Designing a nanobody against a Vibrionales cytochrome c

Target sequence: MKKLTIALLVALPAFASAQSSQDIIDTRQHSFSSIENKAEQLEEVLDKDKPDWTEVVTISEELAQHSTQLRALFPEGSSENSKAKKAIWEKPEKFNQLMMEMDQGFKDLYQASKRQDISAAKNGLEQAQDTCNSCHRSYRSRW

Starting nanobody (the binder): QVQLVESGGGLVQPGRSLRLSCAASGYTVSRAYNAWYRQAPGKQRELVASILINGLTLYADSVKGRFTISRDNGKNTVYLQMNSLKPEDTAVYYCNVSFIDYWGQGTQVTVSS

Predicted structure:
Amino acid sequence: MKKLTIALLVALPAFASAQSSQDIIDTRQHSFSSIENKAEQLEEVLDKDKPDWTEVVTISEELAQHSTQLRALFPEGSSENSKAKKAIWEKPEKFNQLMMEMDQGFKDLYQASKRQDISAAKNGLEQAQDTCNSCHRSYRSRW
Amino acid sequence: QVQLVESGGGLVQPGRSLRLSCAASGYTVSRAYNAWYRQAPGKQRELVASILINGLTLYADSVKGRFTISRDNGKNTVYLQMNSLKPEDTAVYYCNVSFIDYWGQGTQVTVSS
Repeated sequence: MKKLTIALLVALPAFASAQSSQDIIDTRQHSFSSIENKAEQLEEVLDKDKPDWTEVVTISEELAQHSTQLRALFPEGSSENSKAKKAIWEKPEKFNQLMMEMDQGFKDLYQASKRQDISAAKNGLEQAQDTCNSCHRSYRSRW
Repeated sequence: QVQLVESGGGLVQPGRSLRLSCAASGYTVSRAYNAWYRQAPGKQRELVASILINGLTLYADSVKGRFTISRDNGKNTVYLQMNSLKPEDTAVYYCNVSFIDYWGQGTQVTVSS
């Protein structure tokens, strides 16, 4: 009798929150790692005399997907067991601005890649990488 | 070119259910961050639900336990199952994917007695 009542009333909200926190932390760490690796790869592709634009489009799409989902991956309660600095949650405005700027840079890169506009593509990638470097210095121990 | 077409809205009574569909072309939904947003008259557009690249789902607090986002990779379609609908859920619902910077027509959901 008592065990059924307690489990139904209290556990449901906690169940969703507890599992989501670790999965969120793992997911954002993977996204940052993917961004770092794919941005480096894309620099090499864009430096060629004749870039492979199919590859540029593919990598830039992946970069934009990771940067966009990252904007949702710092909810309250996700700092536990994390290498991210508490300032992200205590003073979120600057961090959220950097994340938005990185995301916009990768979106601009994707749009430029669809047009095969090498100058705009390099500018978008540079904006995103500069923002990522600023974020590393200000908000993390390691991604 | 990427295109997203929302459908499945309608007028329903409180407590009823609807399933919204987002038919996608130009990308593969199983490899993408997909999200549902809504905008009520006079309010800002808000994120309702998202499904991440790895399949993890996230929900706004106002819809947790009532709404479920999912993907059908065979149909290249993203769904929003909306149960126990309330008048406060009345809005135009939009789907979106991370790398487009435009919105579709949306689909109207009206919950009214």

The site is a mostly helical surface of the target, including Asp23 to Ser31, Glu61 to Leu73, Lys107 and Tyr110. The binder meets it with three loops, CDR1, CDR2 and CDR3. Numbering runs sequentially along each chain, not by an antibody scheme. All structures and effects on binding here are computed, not measured. Each trial mutates the binder in the best design so far and is compared with that design.

Trial 1. How would you rate Tyr33 to Trp, Leu56 to Thr and Phe99 to Leu together? Prediction: very harmful, most likely. Originally, Tyr33 lies against the target's Thr68 and Gln69, Leu56 against its Asp23, and Phe99 against its Glu61, Gln65 and Tyr110. The mutant has no reliable pose, so its contacts cannot be read and no single mutation can be blamed.

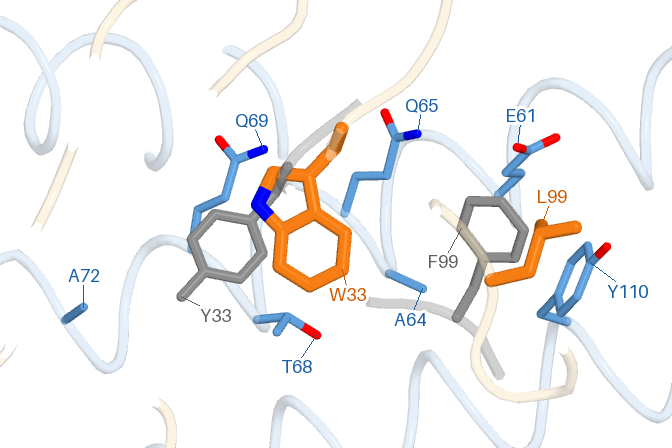
Phe99 to Leu and Tyr33 to Trp near Glu61, Gln65, Gln69 and Tyr110, with old side chains gray, new ones orange and target residues blue. These views use one predicted model apiece and draw its polar contacts as dashes; a bond that most other predictions lack is treated as absent in the text.

Trial 2. Suppose we introduce Leu58 to Gly in CDR2: what happens to binding? Prediction: it decreases sharply. Leucine rests on the target's Ile24, whereas glycine, with no side chain, makes no lasting contact. The pose shifts, suggesting that this hydrophobic pairing helps position the binder.

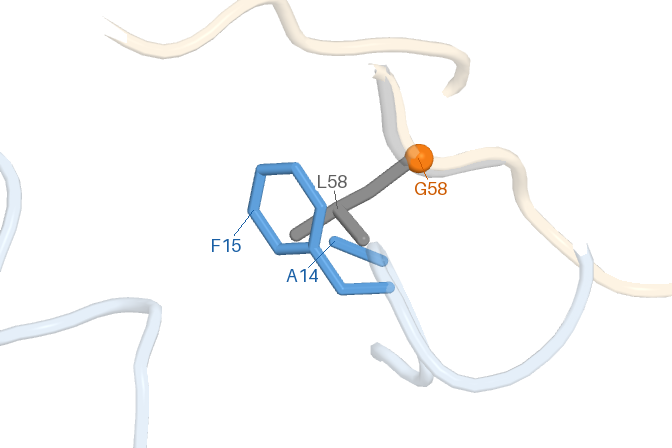
Leu58 to Gly, with the old binder laid onto the new pose, and the target's Ala14 and Phe15.

Trial 3. If Leu52 in CDR2 were changed to Phe, would binding suffer? Prediction: no, it would improve. The ring keeps leucine's contacts with the target's Gln69 and Leu73 and also reaches Ala72. Covering more of this largely nonpolar patch probably outweighs the loss of a backbone hydrogen bond from the binder's Phe99 to the target's Gln111. Phe52 is carried forward.

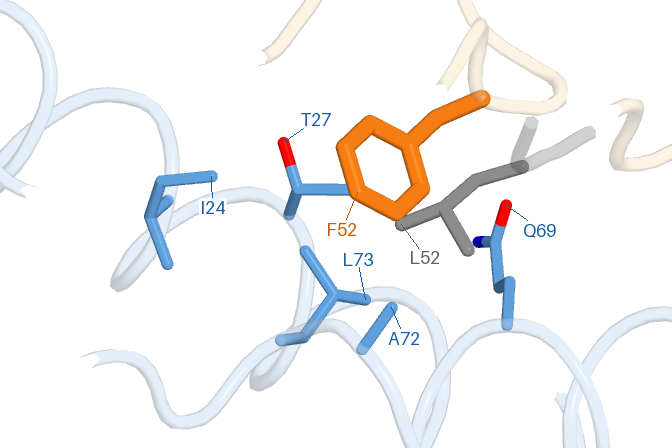
Leu52 to Phe beside the target's Gln69, Ala72 and Leu73.

Trial 4. How would you rate Asn54 to Gln in CDR2? Prediction: neutral, most likely. Asparagine hydrogen-bonds to the target's Thr27. The longer glutamine bonds to that residue's backbone and to His30, Ser31 and Gln69. The richer network brings no clear gain, perhaps because polar groups must give up water to form it. Asn54 stays.

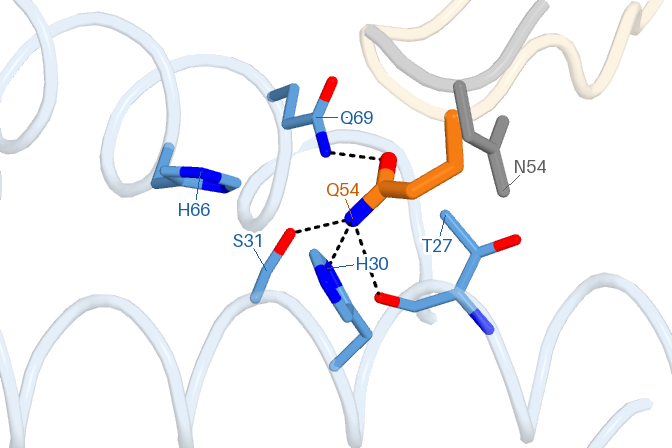
Asn54 to Gln among the target's Thr27, His30, Ser31 and Gln69.

Trial 5. What happens to binding with Tyr27 to Arg, Tyr33 to Ile and Asp101 to Ser? Prediction: it falls steeply. Arg27 forms a salt bridge with the target's Glu61, which tyrosine only grazed. But Ile33 loses the target's Thr68, and Ser101 trades a salt bridge with its Lys107 for hydrogen bonds to Glu61 and Tyr110. The pose also shifts, and the three effects cannot be separated.

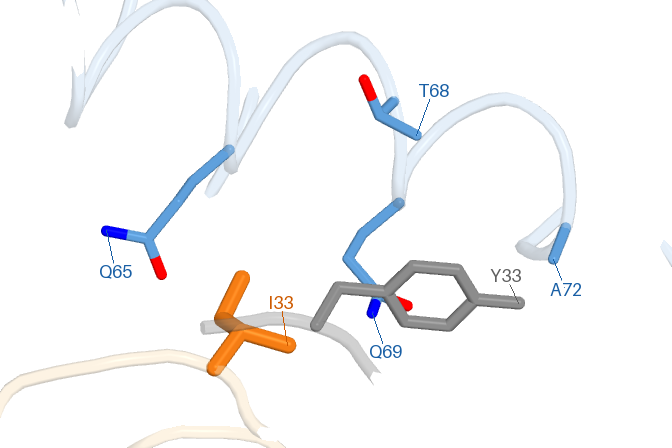
Tyr33 to Ile beside the target's Gln65, Thr68 and Gln69.

Trial 6. If Phe99 in CDR3 alone were changed to Leu, would binding suffer? Prediction: no, it would hold steady. Leucine keeps the target's Glu61 and Tyr110 while letting go of Ala64 and Gln65, so an aromatic ring seems dispensable here. Without a clear gain, Phe99 stays.

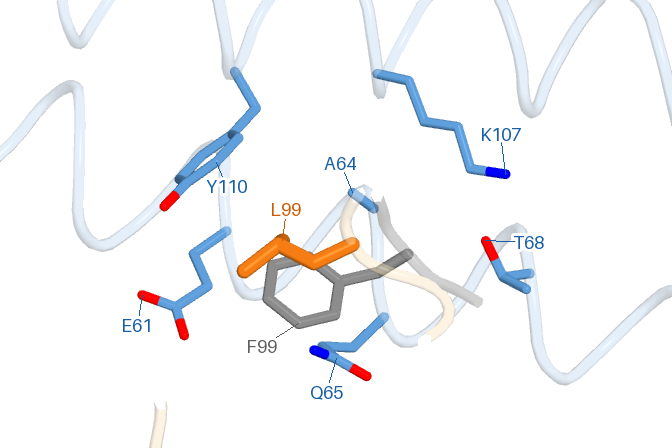
Phe99 to Leu near the target's Glu61, Ala64, Gln65 and Tyr110.

Trial 7. How would you rate Ile53 to Ser in CDR2? Prediction: harmful, most likely. Isoleucine nestles against the target's Gln65, His66 and Gln69. Serine keeps the backbone hydrogen bond to Gln69 and adds another bond to it, but loses the packing. Even these polar neighbors appear to favor nonpolar bulk.

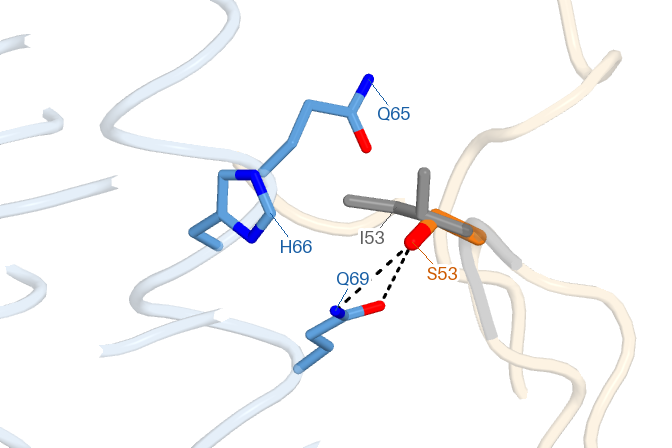
Ile53 to Ser beside the target's Gln65, His66 and Gln69.

Trial 8. Suppose we introduce Tyr33 to Leu in CDR1: what happens to binding? Prediction: it decreases greatly. Leucine still touches the target's Gln69, but loses Thr68 and the backbone hydrogen bond to Gln65. Tyrosine's flat ring may fit this helix in a way that also holds the backbone in place.

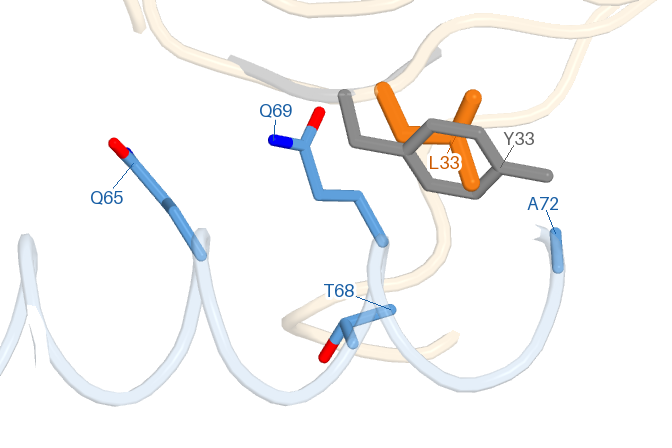
Tyr33 to Leu facing the target's Gln65, Thr68 and Gln69.

Trial 9. If Asn54 to Gln, Ser98 to Pro and Phe99 to Leu were combined, would binding suffer? Prediction: no, it would improve. Gln54 forms the network seen in trial 4. Pro98 gives up serine's backbone hydrogen bond to the target's Lys107 and only brushes Thr68, while Leu99 exchanges the target's Glu61 for Lys107. Proline may stiffen CDR3 usefully, but although the other two mutations were each neutral alone, the gain could depend on the combination. All three are carried forward.

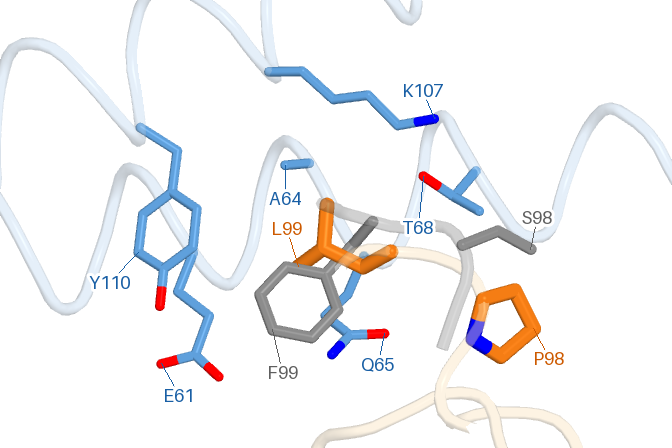
Phe99 to Leu and Ser98 to Pro near the target's Gln65, Thr68, Lys107 and Tyr110.

Trial 10. How would you rate Pro98 to Leu? Prediction: harmful, most likely. Leucine leans more fully on the target's Thr68 and restores the backbone bond to Lys107, yet the binder's Leu99 loses its hold on that lysine. This suggests that proline matters for loop shape more than for its own contacts.

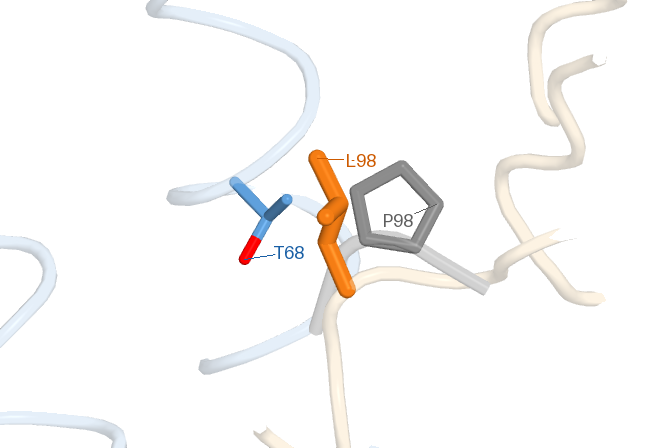
Pro98 to Leu beside the target's Thr68.

Trial 11. What happens to binding if we introduce Gln54 to Ser? Prediction: it decreases. Glutamine's hydrogen bonds to the target's Thr27, His30, Ser31 and Gln69 disappear, serine scarcely reaches Thr27, and the pose shifts. Serine is probably too short for a gap that both asparagine and glutamine can bridge.

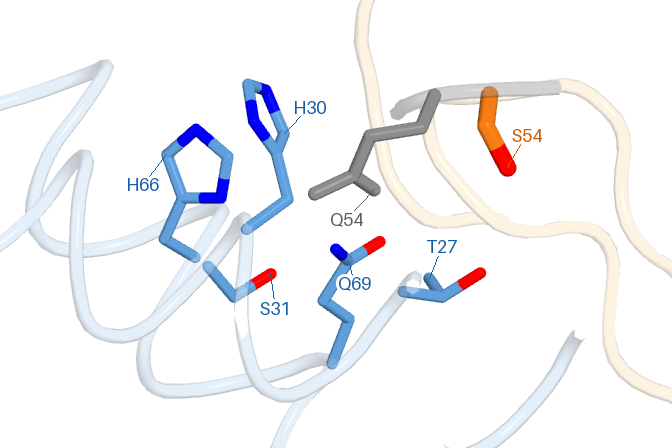
Gln54 to Ser near the target's Thr27, His30, Ser31 and Gln69.

Trial 12. If Tyr33 to Phe, Leu58 to Ser and Pro98 to Leu were made together, would binding suffer? Prediction: yes, severely. Phe33 preserves tyrosine's contacts, but Ser58 loses the target's Ile24, Leu98 again bonds to its Lys107 as Leu99 leaves it, and the pose shifts. The losses echo trials 2 and 10, so Phe33 need not be responsible.

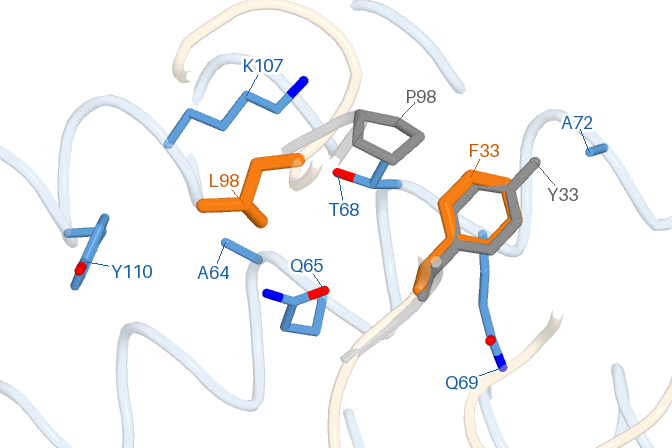
Tyr33 to Phe and Pro98 to Leu near the target's Gln65, Thr68, Gln69 and Lys107.

Trial 13. How would you rate Phe52 to Ile? Prediction: very harmful, most likely. Isoleucine keeps the target's Gln69 and picks up Thr27, but abandons Ala72 and Leu73. The binder's Gln54 also loses its bonds to Thr27 and His30. Leucine reached Leu73, so isoleucine's branching close to the backbone may be the difficulty.

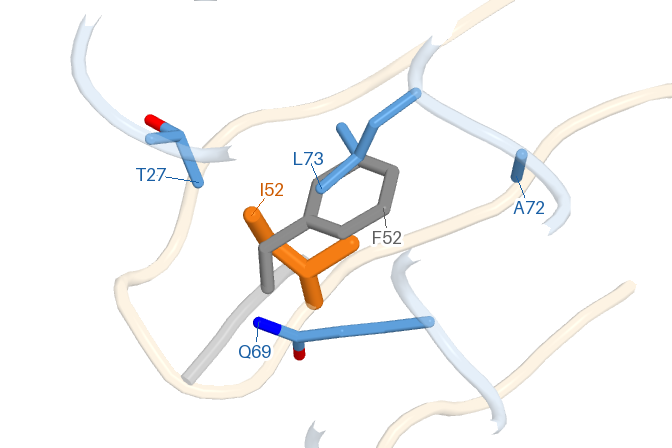
Phe52 to Ile near the target's Thr27, Gln69, Ala72 and Leu73.

Trial 14. Suppose we introduce Asn34 to Met in CDR1: what happens to binding? Prediction: it increases. Neither residue has a stable contact with the target, though the binder's Tyr27 gains a hydrogen bond to the target's Gln65. Methionine may support the loop from within, but the contacts do not establish how. Met34 is carried forward.

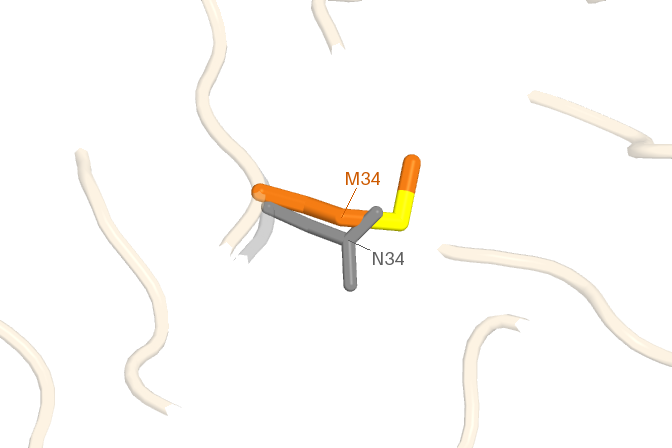
Asn34 to Met, with no target residue close enough to be drawn.

Trial 15. If Phe52 were changed to Pro, would binding suffer? Prediction: yes, severely. Proline loses the target's Ala72 and Leu73 and hardly meets Gln69, while the binder's Gln54 loses its bonds to Thr27 and Ser31. Its small, constrained ring probably leaves the patch uncovered and distorts CDR2.

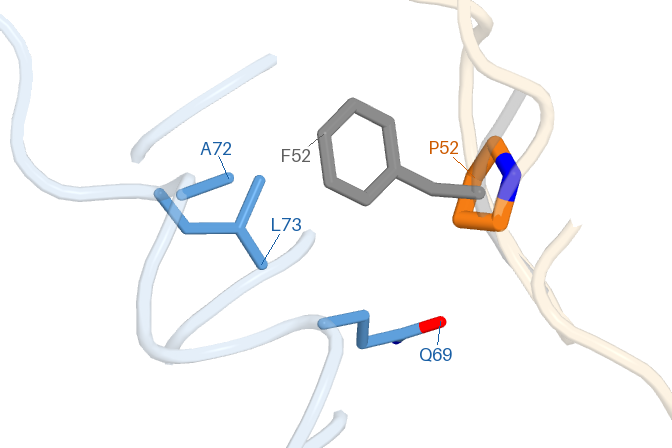
Phe52 to Pro beside the target's Gln69, Ala72 and Leu73.

The best design overall comes from trial 14 and carries Asn34 to Met, Leu52 to Phe, Asn54 to Gln, Ser98 to Pro and Phe99 to Leu. It is predicted to bind far better than the starting nanobody, with a confidently modelled interface.

Final sequence: QVQLVESGGGLVQPGRSLRLSCAASGYTVSRAYMAWYRQAPGKQRELVASIFIQGLTLYADSVKGRFTISRDNGKNTVYLQMNSLKPEDTAVYYCNVPLIDYWGQGTQVTVSS

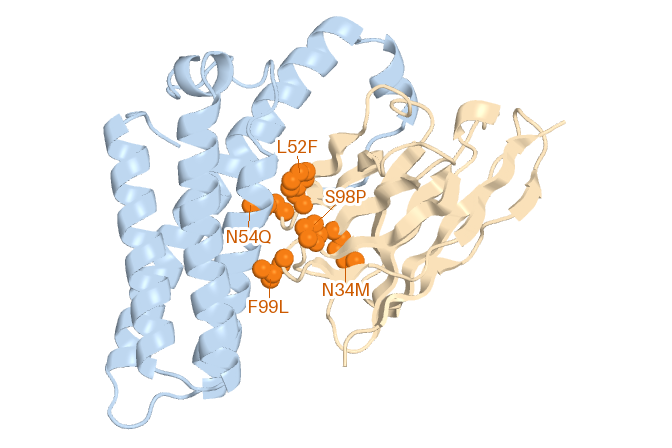
The final complex, with the target pale blue, the binder pale orange and the changed side chains as orange spheres.

What does this target want? The predictions favor close packing along its Gln65 to Leu73 stretch, supplied by the binder's Tyr33, a large aromatic at 52 and a bulky hydrophobic residue at 53. They also favor Leu58 against the target's Ile24, and an amide side chain at binder position 54 that reaches the target's Thr27. In CDR3, they favor Pro98 paired with Leu99, which meets the target's Ala64, Gln65 and Lys107. The binder's Met34 appears to help indirectly.

The predictions argue against Leu at binder position 33, Ile or Pro at 52, Ser at 53 or 54, Gly at 58 and Leu at 98. They also caution against trading well-fitted packing for an extra hydrogen bond.